Mutating a helical minibinder against a DUF86 domain-containing protein

The starting design is a 72-residue minibinder that lays two helices against a DUF86 domain-containing protein from Faecalibacillus intestinalis. All structures and binding effects described here come from computation rather than experiment.

Target sequence: MKKIINDDKVLYKMVEYIKDVKEYTFDCNKEEFLEDKKTQDATVKKIELLGEMVSRLSDGFKLEHNEIQWREIKGLRNVAVHQYDSVSMEDIWDMVQEDVPTLNSALCKILEQEYEYDMRECK

Starting binder sequence: MSEAERAYQEALRDYRSFRRLRDKLIRFLDENGGQNPELREYYLSRLQELFEYHNRRLVRAYRAYQAARAAQ

Predicted structure:
């Protein structure tokens, strides 16, 4: 069996993980996040999954869309595996508030413009 | 523009053109592939081989371009 690399399906899965992060942290301020271990763990898990998905993208796709910092996103898969002490929950919160929405917008734009997905509900 | 940069841009352009065609053909085969699964699989296999070729060519051209920049 020959496997087809479907970069668009990988991107869509990444958007789904981001949606989960947004739902987990909806109506949650920084202080509440820092005190909520369950939300922290769920959020970290989805961020690790985002990083893992980068390795499934074709190299050509990543070069085509070099506006996205793929190496940095791939590094997110190591948050729980290597050292939590090097990445604080405050860093995770800041990422959720700024870097994750920026990535989401870029992914949704590619899916809409290059693959004709209906991404009107991508906030 | 340098020769290495030109080759990289050509590889990128060819990659984008193939990817867009490939994506359309995959959608067509998904919508119509149930009629002859063996023929569908044959064409998907060929598309995968060409996709891998274009990816290798693009990566090679990019690495050559980066190496040329580093030598300046």
């Amino acid at each position: 069996m020959k496997k087809i690399i479907n970069d668009d399906k990988v991107l869509y899965k990444m958007v789904e993980y981001i949606k989960d992060v947004k739902e987990y942290t909806f109506d949650c301020n920084k202080e509440e996040f820092l005190e909520d271990k369950k939300t922290q763990d769920a959020t970290v898990k989805k961020i690790e999954l985002l990083g893992e998905m980068v390795s499934r993208l074709s190299d050509g796709f990543k070069l085509e869309h070099n506006e996205i910092q793929w190496r940095e996103i791939k590094g997110l898969r190591n948050v729980a595996v290597h050292q939590y002490d090097s990445v604080s929950m405050e860093d995770i919160w800041d990422m959720v508030q700024e870097d994750v929405p920026t990535l989401n917008s870029a992914l949704c734009k590619i899916l809409e413009q290059e693959y004709e997905y209906d991404m009107r509900e991508c906030k | 523009m340098s020769e290495a940069e030109r080759a990289y841009q050509e590889a990128l352009r060819d990659y984008r053109s193939f990817r867009r065609l490939r994506d359309k053909l995959i959608r067509f085969l998904d919508e119509n592939g149930g009629q002859n699964p063996e023929l569908r699989e044959y064409y998907l296999s060929r598309l995968q081989e060409l996709f891998e070729y274009h990816n290798r060519r693009l990566v090679r051209a990019y690495r050559a371009y980066q190496a040329a920049r580093a030598a300046q």

The binder's first helix faces an acidic patch. Its Arg16 and Arg19 form salt bridges with the target's Glu64 and Glu114, and its Arg20 also pairs with Glu114. Nearby, binder Leu12 and Tyr15 rest against Glu64, and binder Asp23 lies on the target's Tyr115. The second helix makes mostly nonpolar and backbone contacts, running from the target's N-terminal loop, around Ile4 and Ile5, to its Gly60 and Leu63. Each variant is made from, and compared with, the best design so far, called the incumbent. Mutations always refer to the binder.

The first variant changes arginine 16 to lysine, which is predicted to be harmless. Lys16 still lies against the target's Glu64, although it lacks the arginine's salt bridges to Glu64 and Glu114. Those particular bridges therefore seem dispensable when the side chain stays long and positive. With nothing gained, the starting design remains the incumbent.

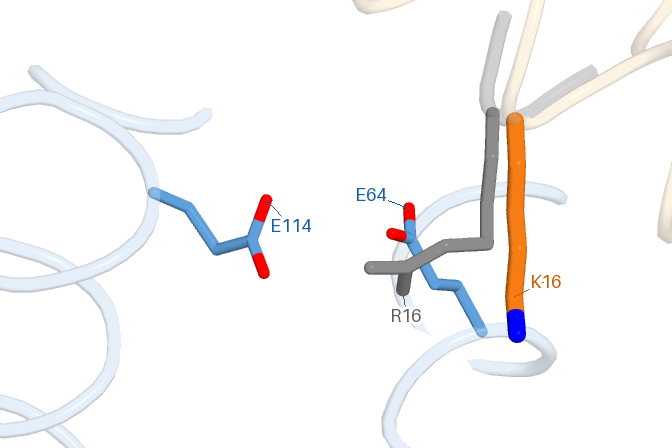
Arginine 16 to lysine beside target Glu64 and Glu114, with the old side chain gray, the new one orange and target residues blue. Each close-up shows one of several predicted models, with close polar atoms joined by dashes; only those that persist from model to model count as bonds in the text.

Arginine 16 to glutamate, together with leucine 58 to methionine, is predicted to impair binding severely. The variant has no reliable placement on the target, so its contacts cannot be read. Glu16 would bring a negative charge to the target's Glu64 and Glu114, while Met58 would replace a branched side chain that fits against target Gly60 and Leu63. Repulsion is a plausible cause, but the two effects cannot be separated.

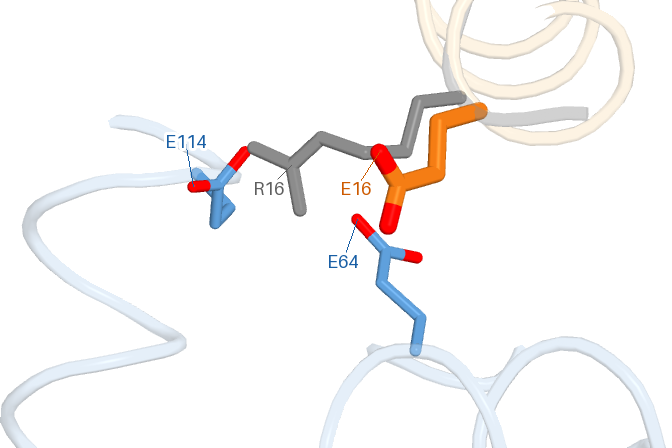
Arginine 16 to glutamate near target Glu64 and Glu114, with the variant overlaid on the earlier design's pose.

When arginine 19 to tyrosine accompanies leucine 58 to methionine, the modelled interface deteriorates sharply. The binder's position again becomes uncertain. A neutral aromatic ring cannot reproduce Arg19's salt bridges to the target's Glu64 and Glu114, though the methionine may contribute to the loss.

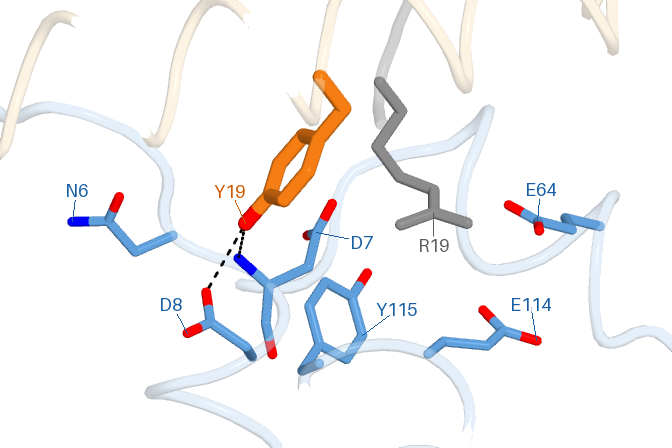
Arginine 19 to tyrosine, shown with target Asn6, Asp7, Asp8, Glu64, Glu114 and Tyr115.

Changing arginine 22 to proline is predicted to be harmful. Arg22 donates a hydrogen bond to the backbone of the target's Ile5, and the proline variant yields no dependable binding arrangement. Proline lacks the amide hydrogen that a helix needs for its own hydrogen bonding, so distortion of the first helix is a likely explanation.

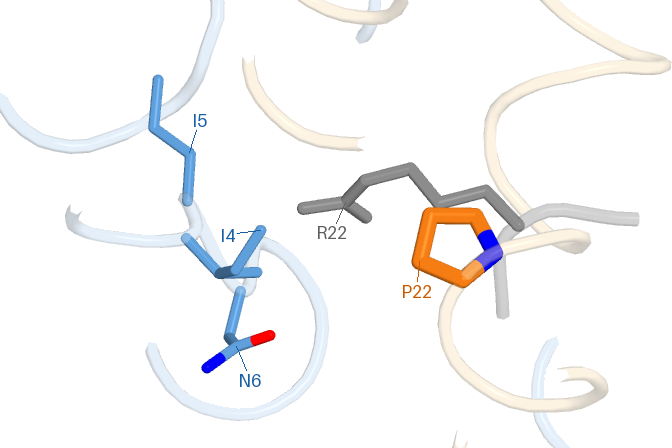
Arginine 22 to proline near target Ile4, Ile5 and Asn6, with the variant superimposed on the earlier design's pose.

A variant carrying only arginine 19 to leucine is predicted to bind much more weakly. It does not settle convincingly on the target. Leucine suits a helix well, but it is short and uncharged and leaves the target's Glu64 and Glu114 without one of their partners. Because the mutation stands alone, it points directly to the importance of Arg19.

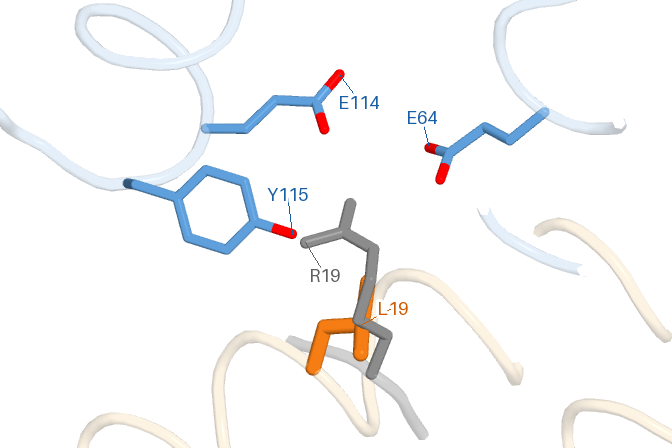
Arginine 19 to leucine, shown with target Glu64, Glu114 and Tyr115.

Arginine 20 to asparagine and asparagine 55 to leucine are together predicted to be very harmful. No trustworthy pose emerges. Asn20 cannot form the salt bridge with the target's Glu114, and the Leu55 side chain cannot hydrogen bond to the backbone of the target's Gly60. Each helix gives up a polar anchor, and either loss could account for the result.

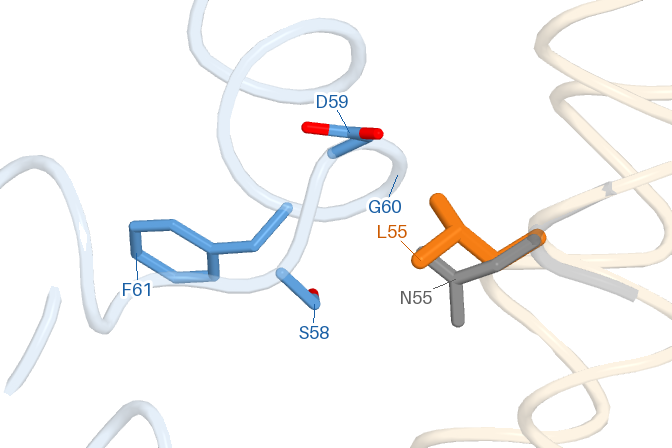
Asparagine 55 to leucine near target Ser58, Asp59, Gly60 and Phe61, with the variant placed on the earlier design's pose.

With asparagine 55 to phenylalanine and leucine 58 to isoleucine, the modelled interface deteriorates greatly. The way the binder docks is left unresolved. Phe55 would put a large nonpolar ring where a small amide meets the backbone of target Gly60, and Ile58 would move the side-chain branch closer to the helix, changing its fit against target Gly60 and Leu63. This stretch may demand a close fit, although neither mutation is tested alone.

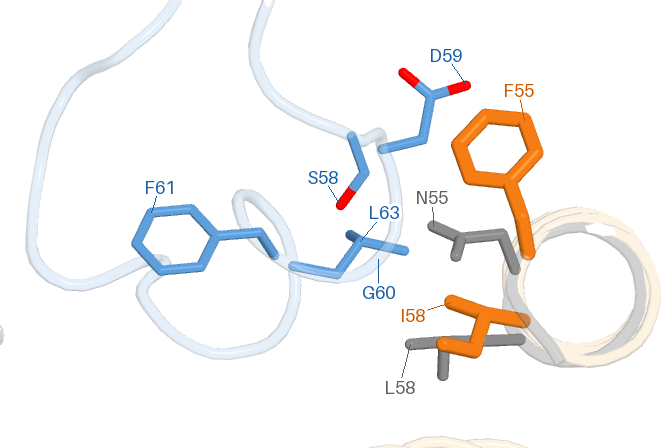
Asparagine 55 to phenylalanine and leucine 58 to isoleucine near target Ser58, Asp59, Gly60, Phe61 and Leu63, overlaid on the earlier design's pose.

Arginine 16 to asparagine is predicted to impair binding strongly. The complex can no longer be modelled with confidence. Asparagine is polar, but it has neither the charge nor the reach with which arginine meets the target's Glu64. Since lysine is tolerated here, the position appears to need length, positive charge or both.

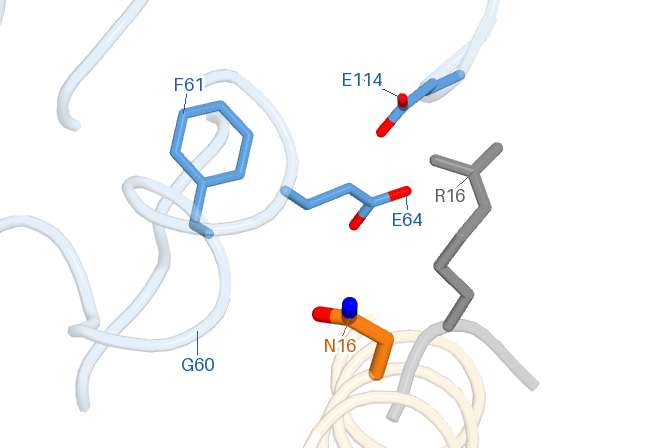
Arginine 16 to asparagine, shown with target Gly60, Phe61, Glu64 and Glu114.

The variant combining leucine 21 to alanine with aspartate 23 to threonine is predicted to bind more tightly. Position 21 makes no lasting contact with the target in either form. Thr23 rests on the target's Tyr115 as Asp23 does, and binder Asn55 gains a hydrogen bond to target Ser58. Removing a negative charge near an acidic surface may help, and threonine's methyl group should suit an aromatic neighbor, but the credit belongs to the pair. Both mutations are carried forward in the new incumbent.

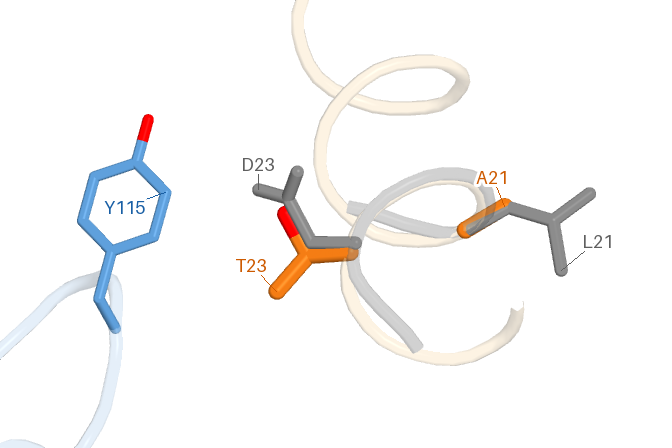
Aspartate 23 to threonine and leucine 21 to alanine, shown with target Tyr115.

Changing arginine 22 to alanine is predicted to improve binding. The hydrogen bond to the backbone of target Ile5 disappears, and Ala22 makes no regular contact of its own. Around it the interface shifts: binder Ile26 now meets target Ile5, binder Gln48 moves its packing from target Ile4 to Lys3, and binder Arg16 gains a hydrogen bond to the backbone of target Glu64. Binder Phe51 and Asn55 lose their contacts with target Ser58. A small, helix-favoring residue may let the target's loop settle more comfortably, which also suggests that proline's problem lies in the backbone. This variant becomes the incumbent.

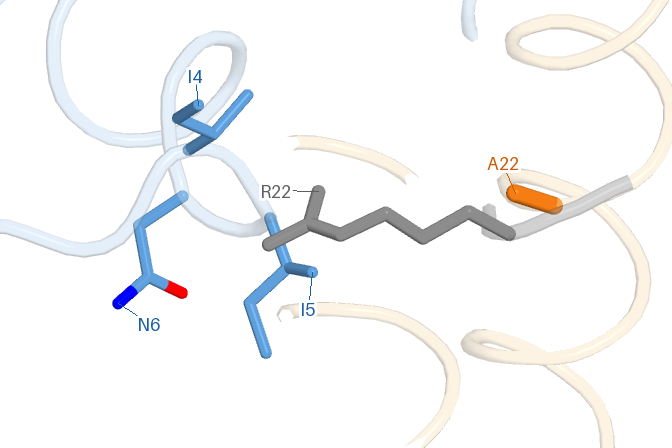
Arginine 22 to alanine, shown with target Ile4, Ile5 and Asn6.

Tyrosine 8 to isoleucine, paired with tyrosine 62 to histidine, is predicted to be harmful. Tyr8 only grazes the target's Leu63 and Asn66, and Ile8 keeps no stable contact, while His62 still lies against Leu63. Further in, binder Tyr15 loses its packing on target Gly60 and its hydrogen bond to the backbone of Phe61, and binder Arg16 loses its bond to the backbone of Glu64. One or both of the replaced tyrosines may help hold this end of the binder in place. The incumbent stays.

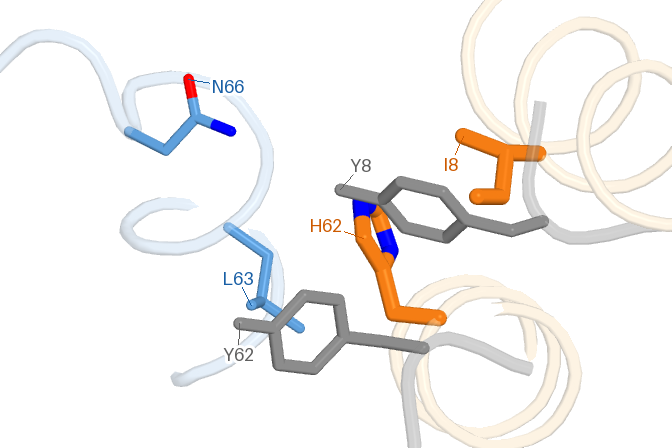
Tyrosine 62 to histidine and tyrosine 8 to isoleucine, shown with target Leu63 and Asn66.

A variant with phenylalanine 51 to asparagine and leucine 58 to phenylalanine is predicted to bind far more weakly. Phe51 covers the target's Ile4 and Ile5, whereas the smaller, polar Asn51 reaches only Ile5. Phe58 keeps the contacts with target Gly60 and Leu63 and extends to Glu64. Meanwhile, binder Tyr15 and Arg19 stop packing against Glu64, and Arg16 loses its hydrogen bond to that residue's backbone. New contacts from binder Asn55 to target Ser58 and binder Val59 to target Leu63 do not compensate. Lost nonpolar cover and crowding at Glu64 are both plausible causes.

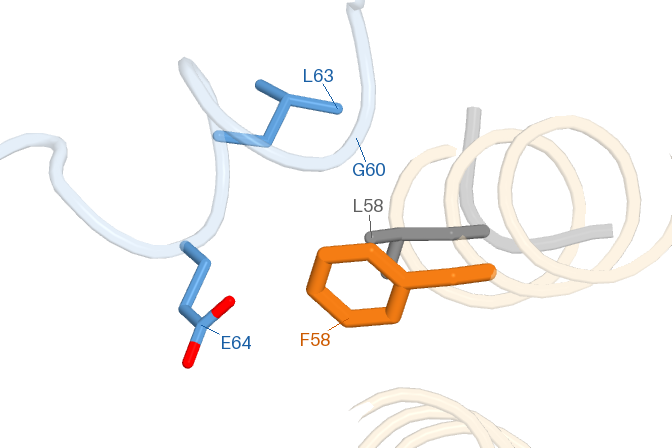
Leucine 58 to phenylalanine, shown with target Gly60, Leu63 and Glu64.

With leucine 47 to isoleucine and arginine 63 to glutamate, the modelled interface improves. Position 47 only brushes the target's Ile5 before and after, and binder position 63 has no persistent target contact in either form. The contacts do not explain the gain, and neither mutation can be credited alone. Both pass into the new incumbent.

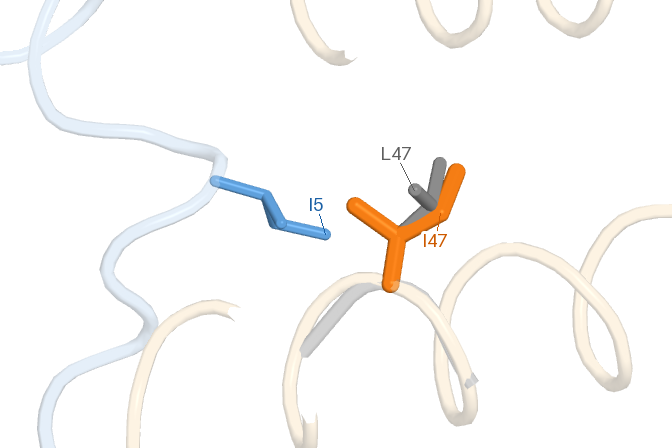
Leucine 47 to isoleucine, shown with target Ile5.

Arginine 19 to tyrosine, this time on its own, is predicted to impair binding severely. In the incumbent, Arg19 lies against the target's Glu64, Glu114 and Tyr115 and forms salt bridges with the glutamates. Tyr19 instead packs against target Ile5, Asp7 and Tyr115, hydrogen bonding to the latter two. Binder Tyr15 and Phe51 pick up contacts around target Ser58, but the Arg20 bridge to target Glu114, the Arg16 bond to the backbone of target Glu64 and the packing of binder Arg27 on target Glu116 all disappear. The new contacts apparently cannot replace charge pairing at the center of the acidic patch.

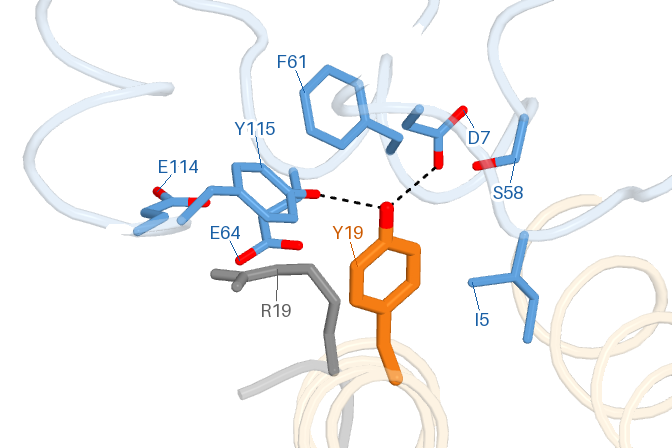
Arginine 19 to tyrosine, shown with target Ile5, Asp7, Ser58, Phe61, Glu64, Glu114 and Tyr115.

The mutation of arginine 20 to histidine is predicted to weaken binding. The salt bridge to the target's Glu114 becomes a hydrogen bond. Binder Arg16 takes up a bridge to Glu114 but loses its hydrogen bond to the backbone of target Glu64. Histidine is shorter and mostly uncharged at neutral pH, which probably makes it only a partial substitute. The incumbent is retained.

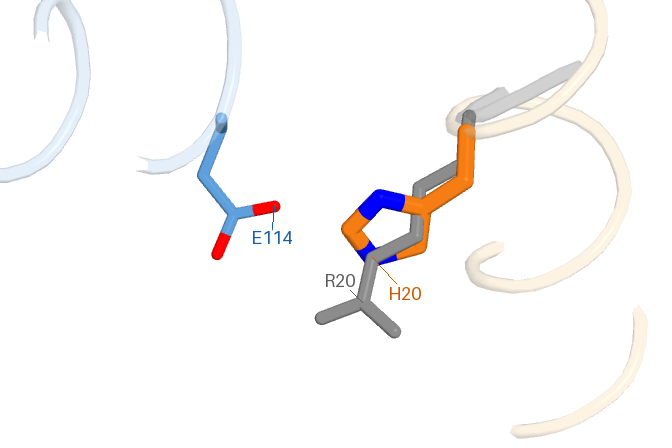
Arginine 20 to histidine, shown with target Glu114.

Arginine 16 to glutamate, combined with threonine 23 to phenylalanine, is predicted to be very harmful. Glu16 still touches the target's Glu64, but like charges now sit close together, and the salt bridge and backbone hydrogen bond are gone. Phe23 spreads from target Tyr115 onto Glu116, while binder Arg27 loses its packing there. Repulsion fits the earlier results at position 16, though the bulky ring may add to the damage.

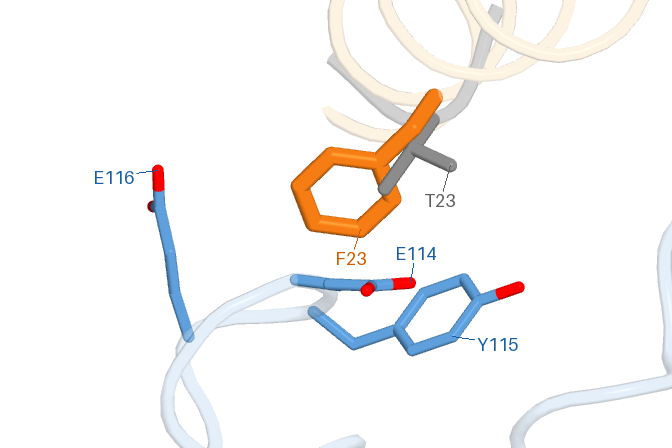
Threonine 23 to phenylalanine, shown with target Glu114, Tyr115 and Glu116.

The best design overall is the incumbent that carries leucine 21 to alanine, arginine 22 to alanine, aspartate 23 to threonine, leucine 47 to isoleucine and arginine 63 to glutamate. Its interface is modelled with confidence, and it is predicted to bind much more tightly than the starting design.

Final binder sequence: MSEAERAYQEALRDYRSFRRAATKLIRFLDENGGQNPELREYYLSRIQELFEYHNRRLVRAYEAYQAARAAQ

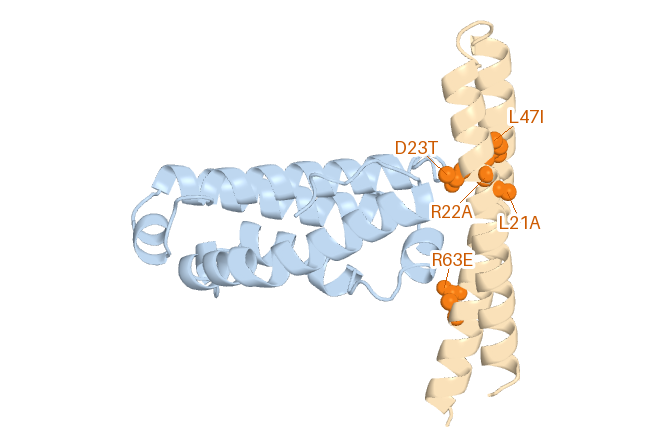
The whole final complex, with the target pale blue, the binder pale orange and the side chains that differ from the start as orange spheres.

Above all, the predictions favor long, positive side chains facing the target's acidic patch at Glu64 and Glu114. That means arginine at binder positions 19 and 20, and arginine or lysine at 16. In the final model, binder Arg27 extends this pairing to target Glu116. Beside the patch, the predictions favor alanine at binder position 22, with Ile26 resting on target Ile5, and the best design places a small, uncharged threonine on target Tyr115.

The rest of the favored interface keeps binder Phe51 over target Ile4 and Ile5, Leu58 and Tyr62 against target Leu63, and the polar side chains of binder Tyr15, Gln48 and Asn55 at the target's backbone. Support for these is less direct, since they are either unchanged or mutated only in pairs. The predictions argue against neutral or acidic replacements for the arginines facing the acidic patch, against proline within the first helix, and, more tentatively, against bulky rings at binder positions 55 and 58.